# Fitting a minibinder to a hydrogenase maturation protease

This site asks a binder to bury exposed aliphatic and aromatic side chains while accommodating the charged groups beside them. The target was a hydrogenase maturation protease from the Bacteroidota/Chlorobiota group, and the binder had 72 residues. All structures and binding outcomes here were computed, not measured.

Target sequence: MKSEKTDIYTNSETGCKPLLLIGVGNDSRADDGLGWSFLDRVKEKFPDGKMPLNPGAGPVPFDIEYRYQLQVEDAALISHYRKVVFIDATEEVHDEGFAIKECESSGTYHFSSHIQGPESILYLSEVLFGRSPETFIVSISGYEWELGIEMCERAAENLEKAFNTFLDRQLKPEHNVNQ

Starting binder: NNEWIKKMTQEEKKELKKIVMKIVRILLYILLKLRKRDEENGGKNKEDKIIIEILKEIIRPLLYILLELRKQ

This is the structural model for those sequences.
């Protein structure tokens, strides 16, 4: 890609912001607040609203969204971004307490489900807006889910590892998770 | 373009959100069915292509209304 700047800004109708971070969950339900806590850590680390996206490219501005649950209108939201990161708690146990992976479009939409996953939102963004951002999922292992209970120590350790790895890798999975 | 939404009561916003979401779901269903049919026909049905674009033009603003209602 010889003219990265030209590709990004050649269509003012679609406007393309560099980075969106979406934290999903409920911080009143113990470890289900991991996605939101991740965003809080990003804001604390980068109070000027800019972070490194790629080595050598310099810091880019980012936007943050806290969500209890993804909805179909999020397809419109993410269509305005070049890169999107979803952060969510998971019951799945990962070796390091978290996983970072590229999000794939589902290729379909399930009308019988009122729960939308990142893959379906990405699919709708592609169908409705002709664009799909480069999208990643940060899944952080949690263990406690009861209302009114604080995040447990193990989940907080997983959060720290996920946050530090995210910063160090800038979501380049070929070095950290694939090869 | 969002000023009329800011003047609504919380109950009015809740009802508008329900109505808009229902419309979006119906239009999405039709859009995705037509899109699949258009793919199966190799893009030969020009009426289907026109209807698909019309549905996109209707759905997009509705999604922005849902986003604005979420901010309030």
């Amino acid at each position: 890609m010889k003219s990265e700047k030209t590709d990004i800004y050649t269509n003012s109708e679609t406007g393309c912001k560099p980075l969106l971070l979406i934290g999903v969950g409920n911080d009143s339900r113990a470890d289900d607040g991991l996605g939101w806590s991740f965003l809080d850590r990003v804001k604390e680390k980068f109070p000027d609203g800019k972070m490194p996206l790629n080595p050598g490219a310099g810091p880019v501005p980012f936007d943050i969204e806290y969500r209890y649950q993804l909805q179909v209108e999020d397809a419109a939201l993410i269509s305005h971004y070049r890169k999107v990161v979803f952060i969510d708690a998971t019951e799945e146990v990962h070796d390091e307490g978290f996983a970072i992976k590229e999000c794939e479009s589902s290729g379909t939409y399930h009308f019988s489900s009122h729960i939308q996953g990142p893959e379906s939102i990405l699919y709708l963004s592609e169908v409705l807006f002709g664009r799909s951002p480069e999208t990643f999922i940060v899944s952080i292992s949690g263990y406690e889910w009861e209302l009114g209970i604080e995040m447990c120590e193990r989940a907080a350790e997983n959060l720290e590892k996920a946050f530090n790895t995210f910063l160090d890798r800038q979501l380049k999975p070929e070095h950290n998770v694939n090869q | 373009n969002n000023e009329w939404i800011k003047k609504m009561t919380q109950e009015e916003k809740k009802e508008l959100k329900k109505i808009v979401m229902k419309i979006v779901r119906i239009l999405l269903y039709i859009l995705l069915k037509l899109r699949k049919r258009d793919e199966e026909n190799g893009g030969k049905n020009k009426e289907d292509k026109i209807i698909i674009e019309i549905l996109k033009e209707i759905i997009r603003p509705l999604l922005y209304i849902l986003l604005e209602l979420r901010k309030q």

Initially, binder helix 2 lay mainly against target Y109, F111 and L124–L128, while helix 3 covered target V72–H80 and reached F129. Each design was built on and compared with the best so far, called the reference.

## The aromatic patch and the helix 3 face

The first design made the change L32F, at a helix 2 leucine resting on target Y109 and F111. It ranked better and became the reference. The phenylalanine kept those partners and reached target Y123, L124 and V127, probably because a broad ring spanned more of this hydrophobic patch.

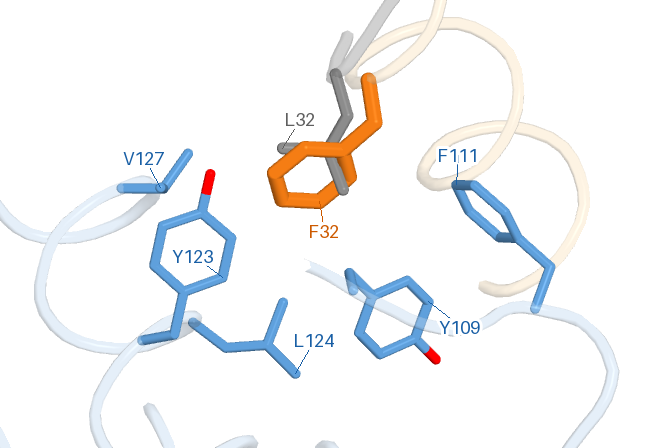
L32F beside target Y109, F111, Y123, L124 and V127, with the old side chain gray, the new one orange and target residues blue. Dashes in these pictures mark polar contacts in a single prediction; some don't hold up in repeat predictions, and the text doesn't count them.

Y64K and L67M were paired on helix 3. The tyrosine had contacted target A76 and F129 and hydrogen-bonded to H80, while the leucine lay against target E73, A76 and L77. The modelled interaction got weaker. The lysine only grazed H80 and F129, and the methionine lost E73, so either change could have been responsible.

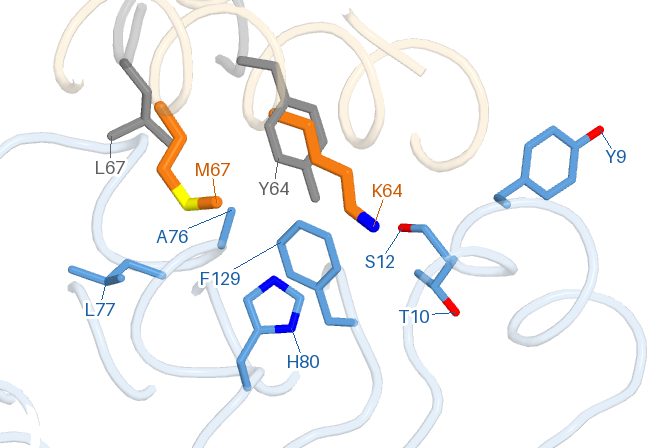
Y64K and L67M near target A76, L77, H80 and F129.

R70Y replaced a helix 3 arginine that formed salt bridges with target E73 and D74, despite lying against the positively charged target R67. This was predicted to be harmful. The tyrosine still met R67 and hydrogen-bonded to the backbone of target Y66, but that apparently did not make up for the lost salt bridges.

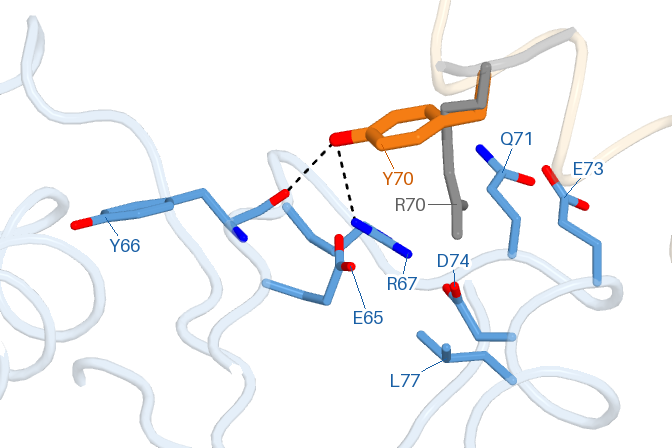
R70Y among target E65, Y66, R67, E73 and D74.

Another design combined R60W with Y64I. Both original helix 3 residues touched target F129, with the arginine hydrogen-bonded to the target's L128 backbone and the tyrosine to its H80. It ranked far worse, and the model could not place it reliably. Tryptophan's bulk or the loss of hydrogen bonding may have contributed.

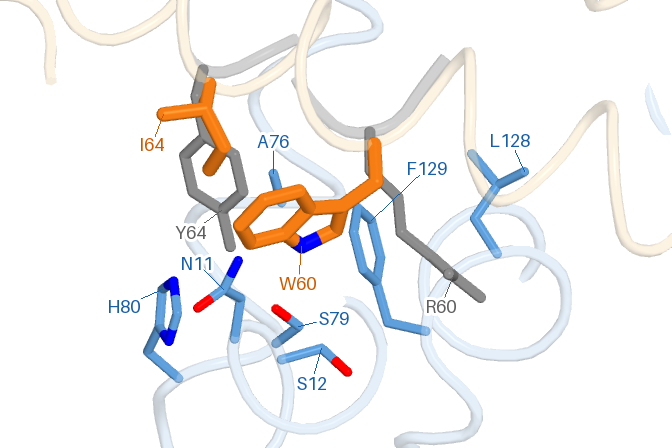
Y64I and R60W near target A76, H80, L128 and F129.

## Helix 2 and the edges of helix 3

L31R put a charge on helix 2 where leucine had only brushed target V127 and L128. By the model, this design was less likely to bind. The binder adopted a different pose, with the arginine forming a salt bridge to target E73. A charge may have been poorly suited to the original nonpolar surroundings.

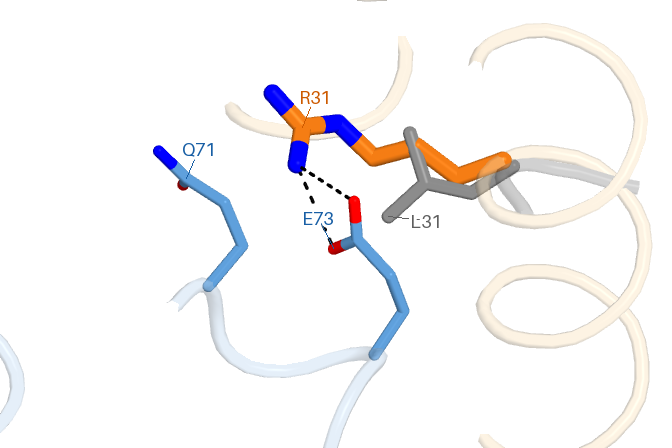
L31R with target Q71 and E73, the old binder laid onto the new pose.

F32M and L67F altered both helices, replacing the ring on the target's Y109–V127 patch and the leucine against its E73, A76 and L77. The design ranked worse. The methionine lost target L124, the new phenylalanine kept only L77, and binder K56 lost its packing against V127. Poorer packing on either helix could explain the drop.

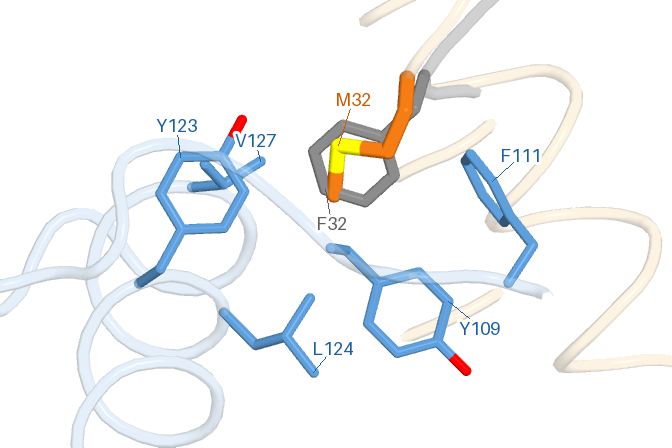
F32M against target Y109, F111, Y123, L124 and V127.

Y29D replaced a helix 2 tyrosine resting on target F111, and the accompanying R60I replaced the arginine that met the target's L128 backbone and F129. The modelled interaction got stronger, and both changes entered the reference. The aspartate scarcely reached F111, while the isoleucine kept F129 without the hydrogen bond. A compact hydrophobe may suit that ring, but the contacts did not explain the gain.

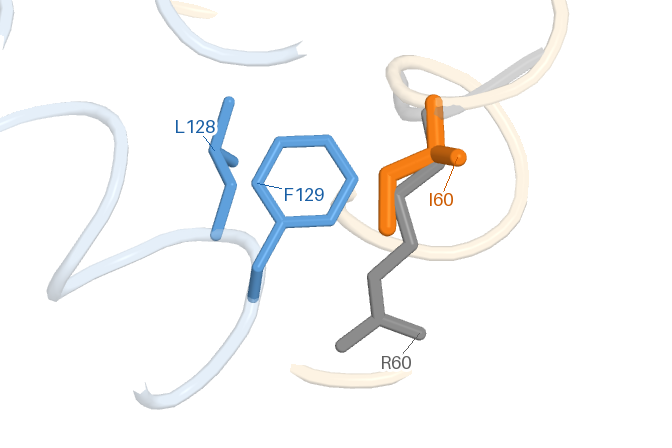
R60I beside target L128 and F129.

L67F, at the leucine against target E73, A76 and L77, was next paired with K71R, at a binder lysine with no consistent partner. The prediction was much weaker binding. The ring traded A76 for target I8, and the arginine hydrogen-bonded to the backbone of target T6. Meanwhile, binder I60 gained target L128 and binder F32 lost target F111. The ring may have fitted poorly, though its effect was not isolated.

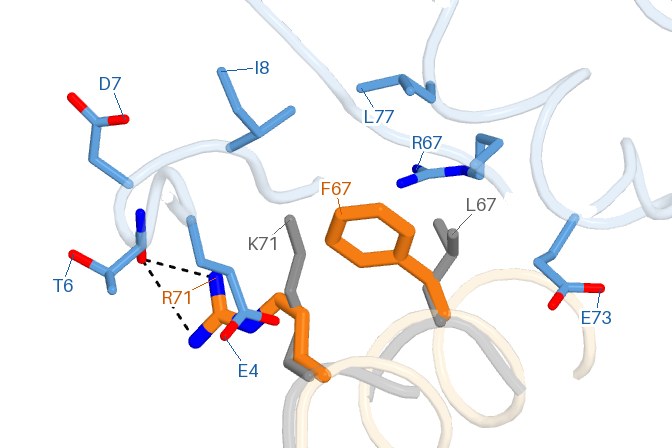
L67F and K71R near target T6, I8, E73 and L77.

V24Y, D29F and F32W enlarged three helix 2 residues. The valine and aspartate had only skimmed target V72 and F111 respectively, whereas the phenylalanine covered the aromatic patch. This design ranked far worse. Binder Y24 settled against V72, binder F29 found no lasting partner, and the tryptophan retained only F111. It may have been too large to sit as phenylalanine had.

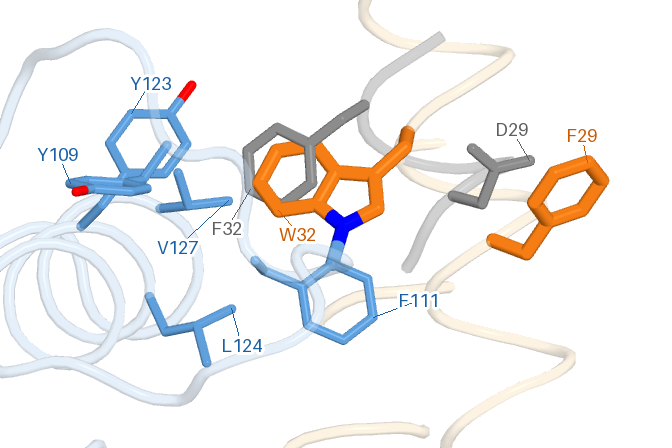
F32W and D29F near target Y109, F111, Y123, L124 and V127.

D29S alone changed the aspartate at the fringe of target F111. It was predicted to be harmless, with no clear benefit, so the reference kept aspartate. The serine had no regular target contact, suggesting that this position needed neither the charge nor a partner.

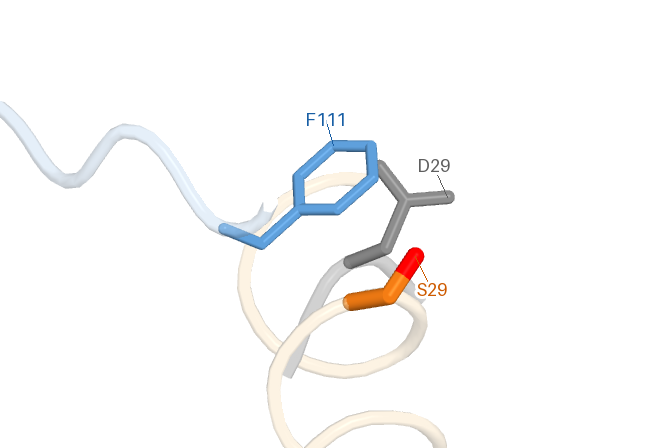
D29S near target F111.

## The hydrophobic centre

L63K changed the middle of helix 3, where leucine sat against target V72, E73 and A76. The model judged binding far less likely and found no dependable pose. Despite the nearby glutamate, burying a charged amine against valine and alanine was probably too costly.

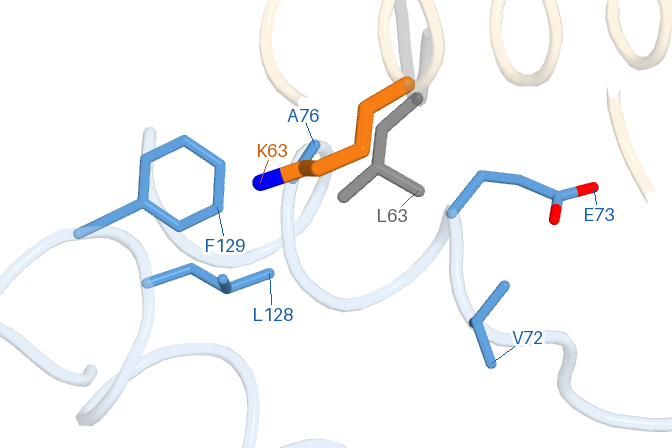
L63K near target V72, E73 and A76, the variant laid onto the earlier design's pose.

L28I, I60V and L67F exchanged hydrophobes for others of different shape. Binder L28 had touched target V72 and Y109, I60 had touched target F129, and L67 had touched target E73, A76 and L77. The ranking fell sharply, and the binder's placement was uncertain. Hydrophobicity alone seemed insufficient, although no single change could be blamed.

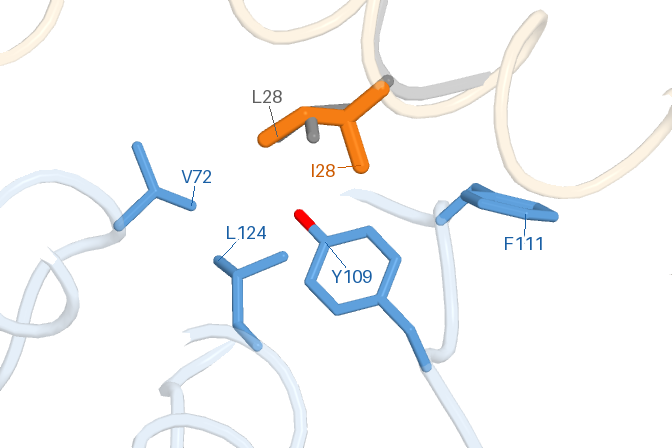
L28I near target V72, Y109, F111 and L124, the variant laid onto the earlier design's pose.

D29M, R35W and K56W came together. The aspartate had grazed target F111, the arginine had leaned on target V127, and the lysine had hydrogen-bonded to that valine's backbone. The combination was predicted to be very harmful and gave no trustworthy pose. The two tryptophans may have crowded V127.

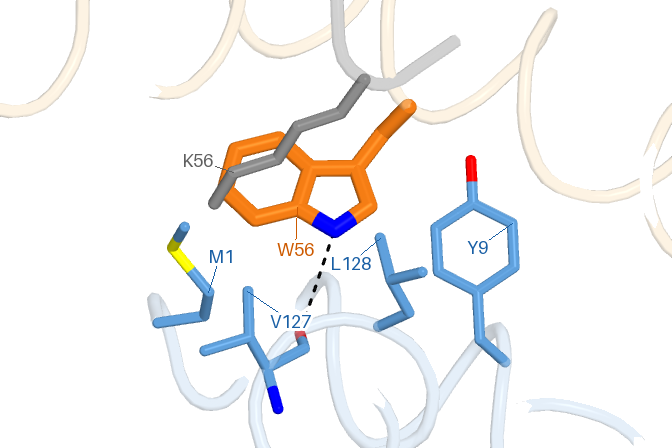
K56W near target V127 and L128.

## The polar rim and adjoining contacts

M21K and R25Q on helix 2 were combined with Y64E on helix 3. The methionine had touched target V72, the arginine had by then no stable partner, and the tyrosine had lain on target A76, H80 and F129, hydrogen-bonding to the histidine. The design ranked better, and all three changes were carried forward. The lysine hydrogen-bonded to target Q71 and formed a salt bridge with E73, while the glutamine just reached F111. The glutamate kept a hydrogen bond to H80, and binder I60 gained target L128. Better polar pairing at the rim plausibly helped, but the changes were not tested separately.

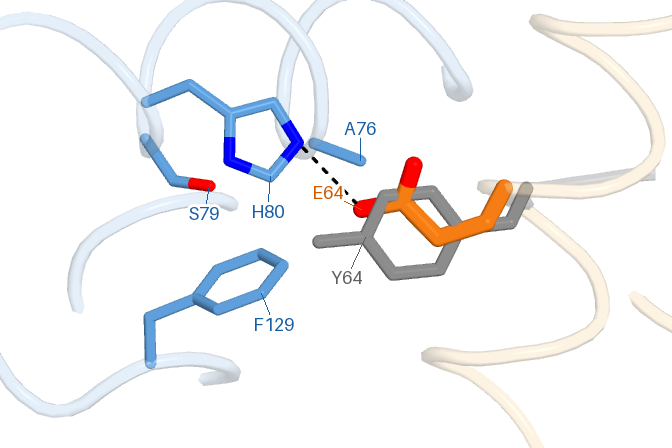
Y64E beside target A76, S79, H80 and F129.

L67I moved the branch point of the binder leucine against target E73, A76 and L77. The modelled interaction got much weaker. Isoleucine kept the same partners, so its own contacts did not explain the fall. Elsewhere, binder R70 lost a salt bridge to target E65 and binder K56 lost packing against V127. Branching nearer the backbone may have disturbed how helix 3 sat.

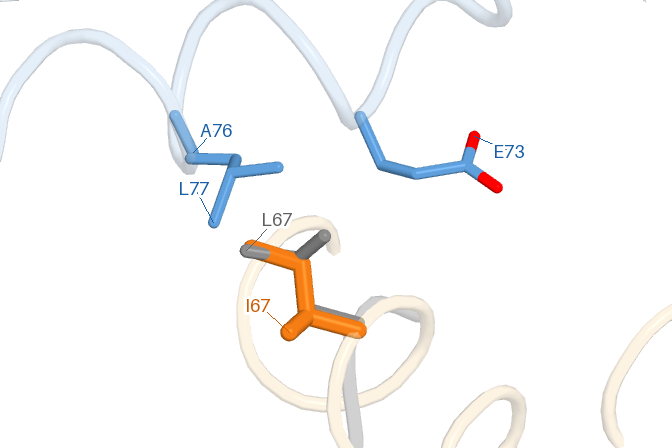
L67I against target E73, A76 and L77.

K56R changed the helix 3 lysine that lay along target V127 and L128 and hydrogen-bonded to the V127 backbone. It ranked worse. The arginine bonded to the backbone of both residues but lost packing against V127. Binder L28 gained target L128, while binder I60 lost it and binder R35 lost a hydrogen bond to target Y123. The larger head group may have won its extra bond at its neighbours' expense.

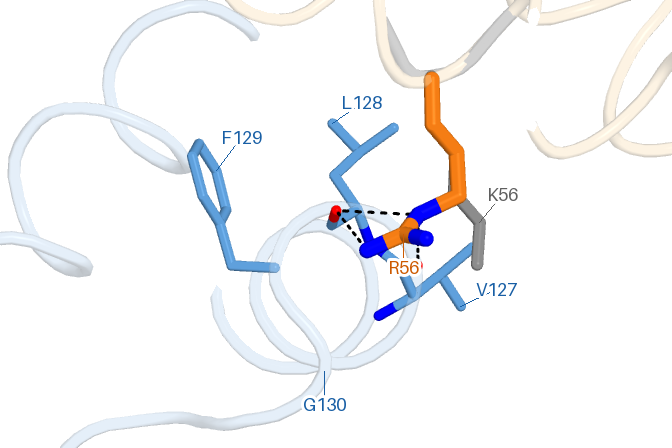
K56R beside target V127, L128, F129 and G130.

## What the interface wants

The best design carried M21K, R25Q, Y29D, L32F, R60I and Y64E. It ranked far better than the start, with a confidently predicted interface.

Final binder: NNEWIKKMTQEEKKELKKIVKKIVQILLDILFKLRKRDEENGGKNKEDKIIIEILKEIIIPLLEILLELRKQ

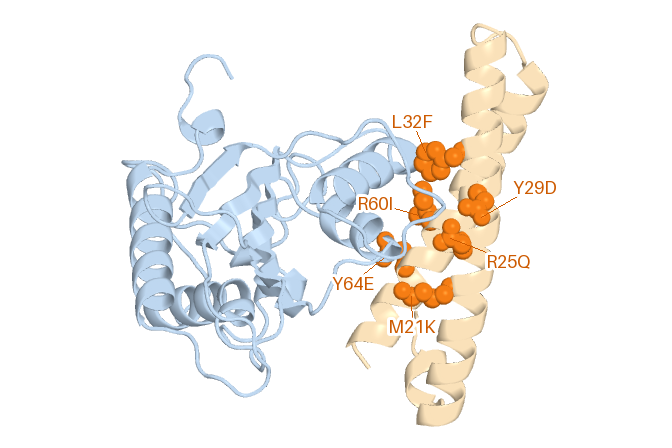
The final complex, with the target pale blue, the binder pale orange and side chains that differ from the start as orange spheres.

The predictions favored closely fitted hydrophobes at the centre: binder F32 on target Y109, Y123, L124 and V127, L63 on target V72, E73 and A76, and L67 on target E73, A76 and L77. Binder L28, I59, I60 and L66 completed this surface, though none was varied alone.

At the rim, they favored binder R70 near target E65 and D74, and K56 at the target's V127 backbone. The best design also paired binder K21 with target Q71 and E73, R35 with target Y123, and E64 with target H80, although their separate contributions remained unknown. Binder position 29 accepted either aspartate or serine.

The predictions argued against a positive charge at binder positions 31 and 63, tyrosine at 70, arginine at 56 and isoleucine at 67. Every design that introduced tryptophan, or phenylalanine at 67, also ranked lower, though always alongside other changes.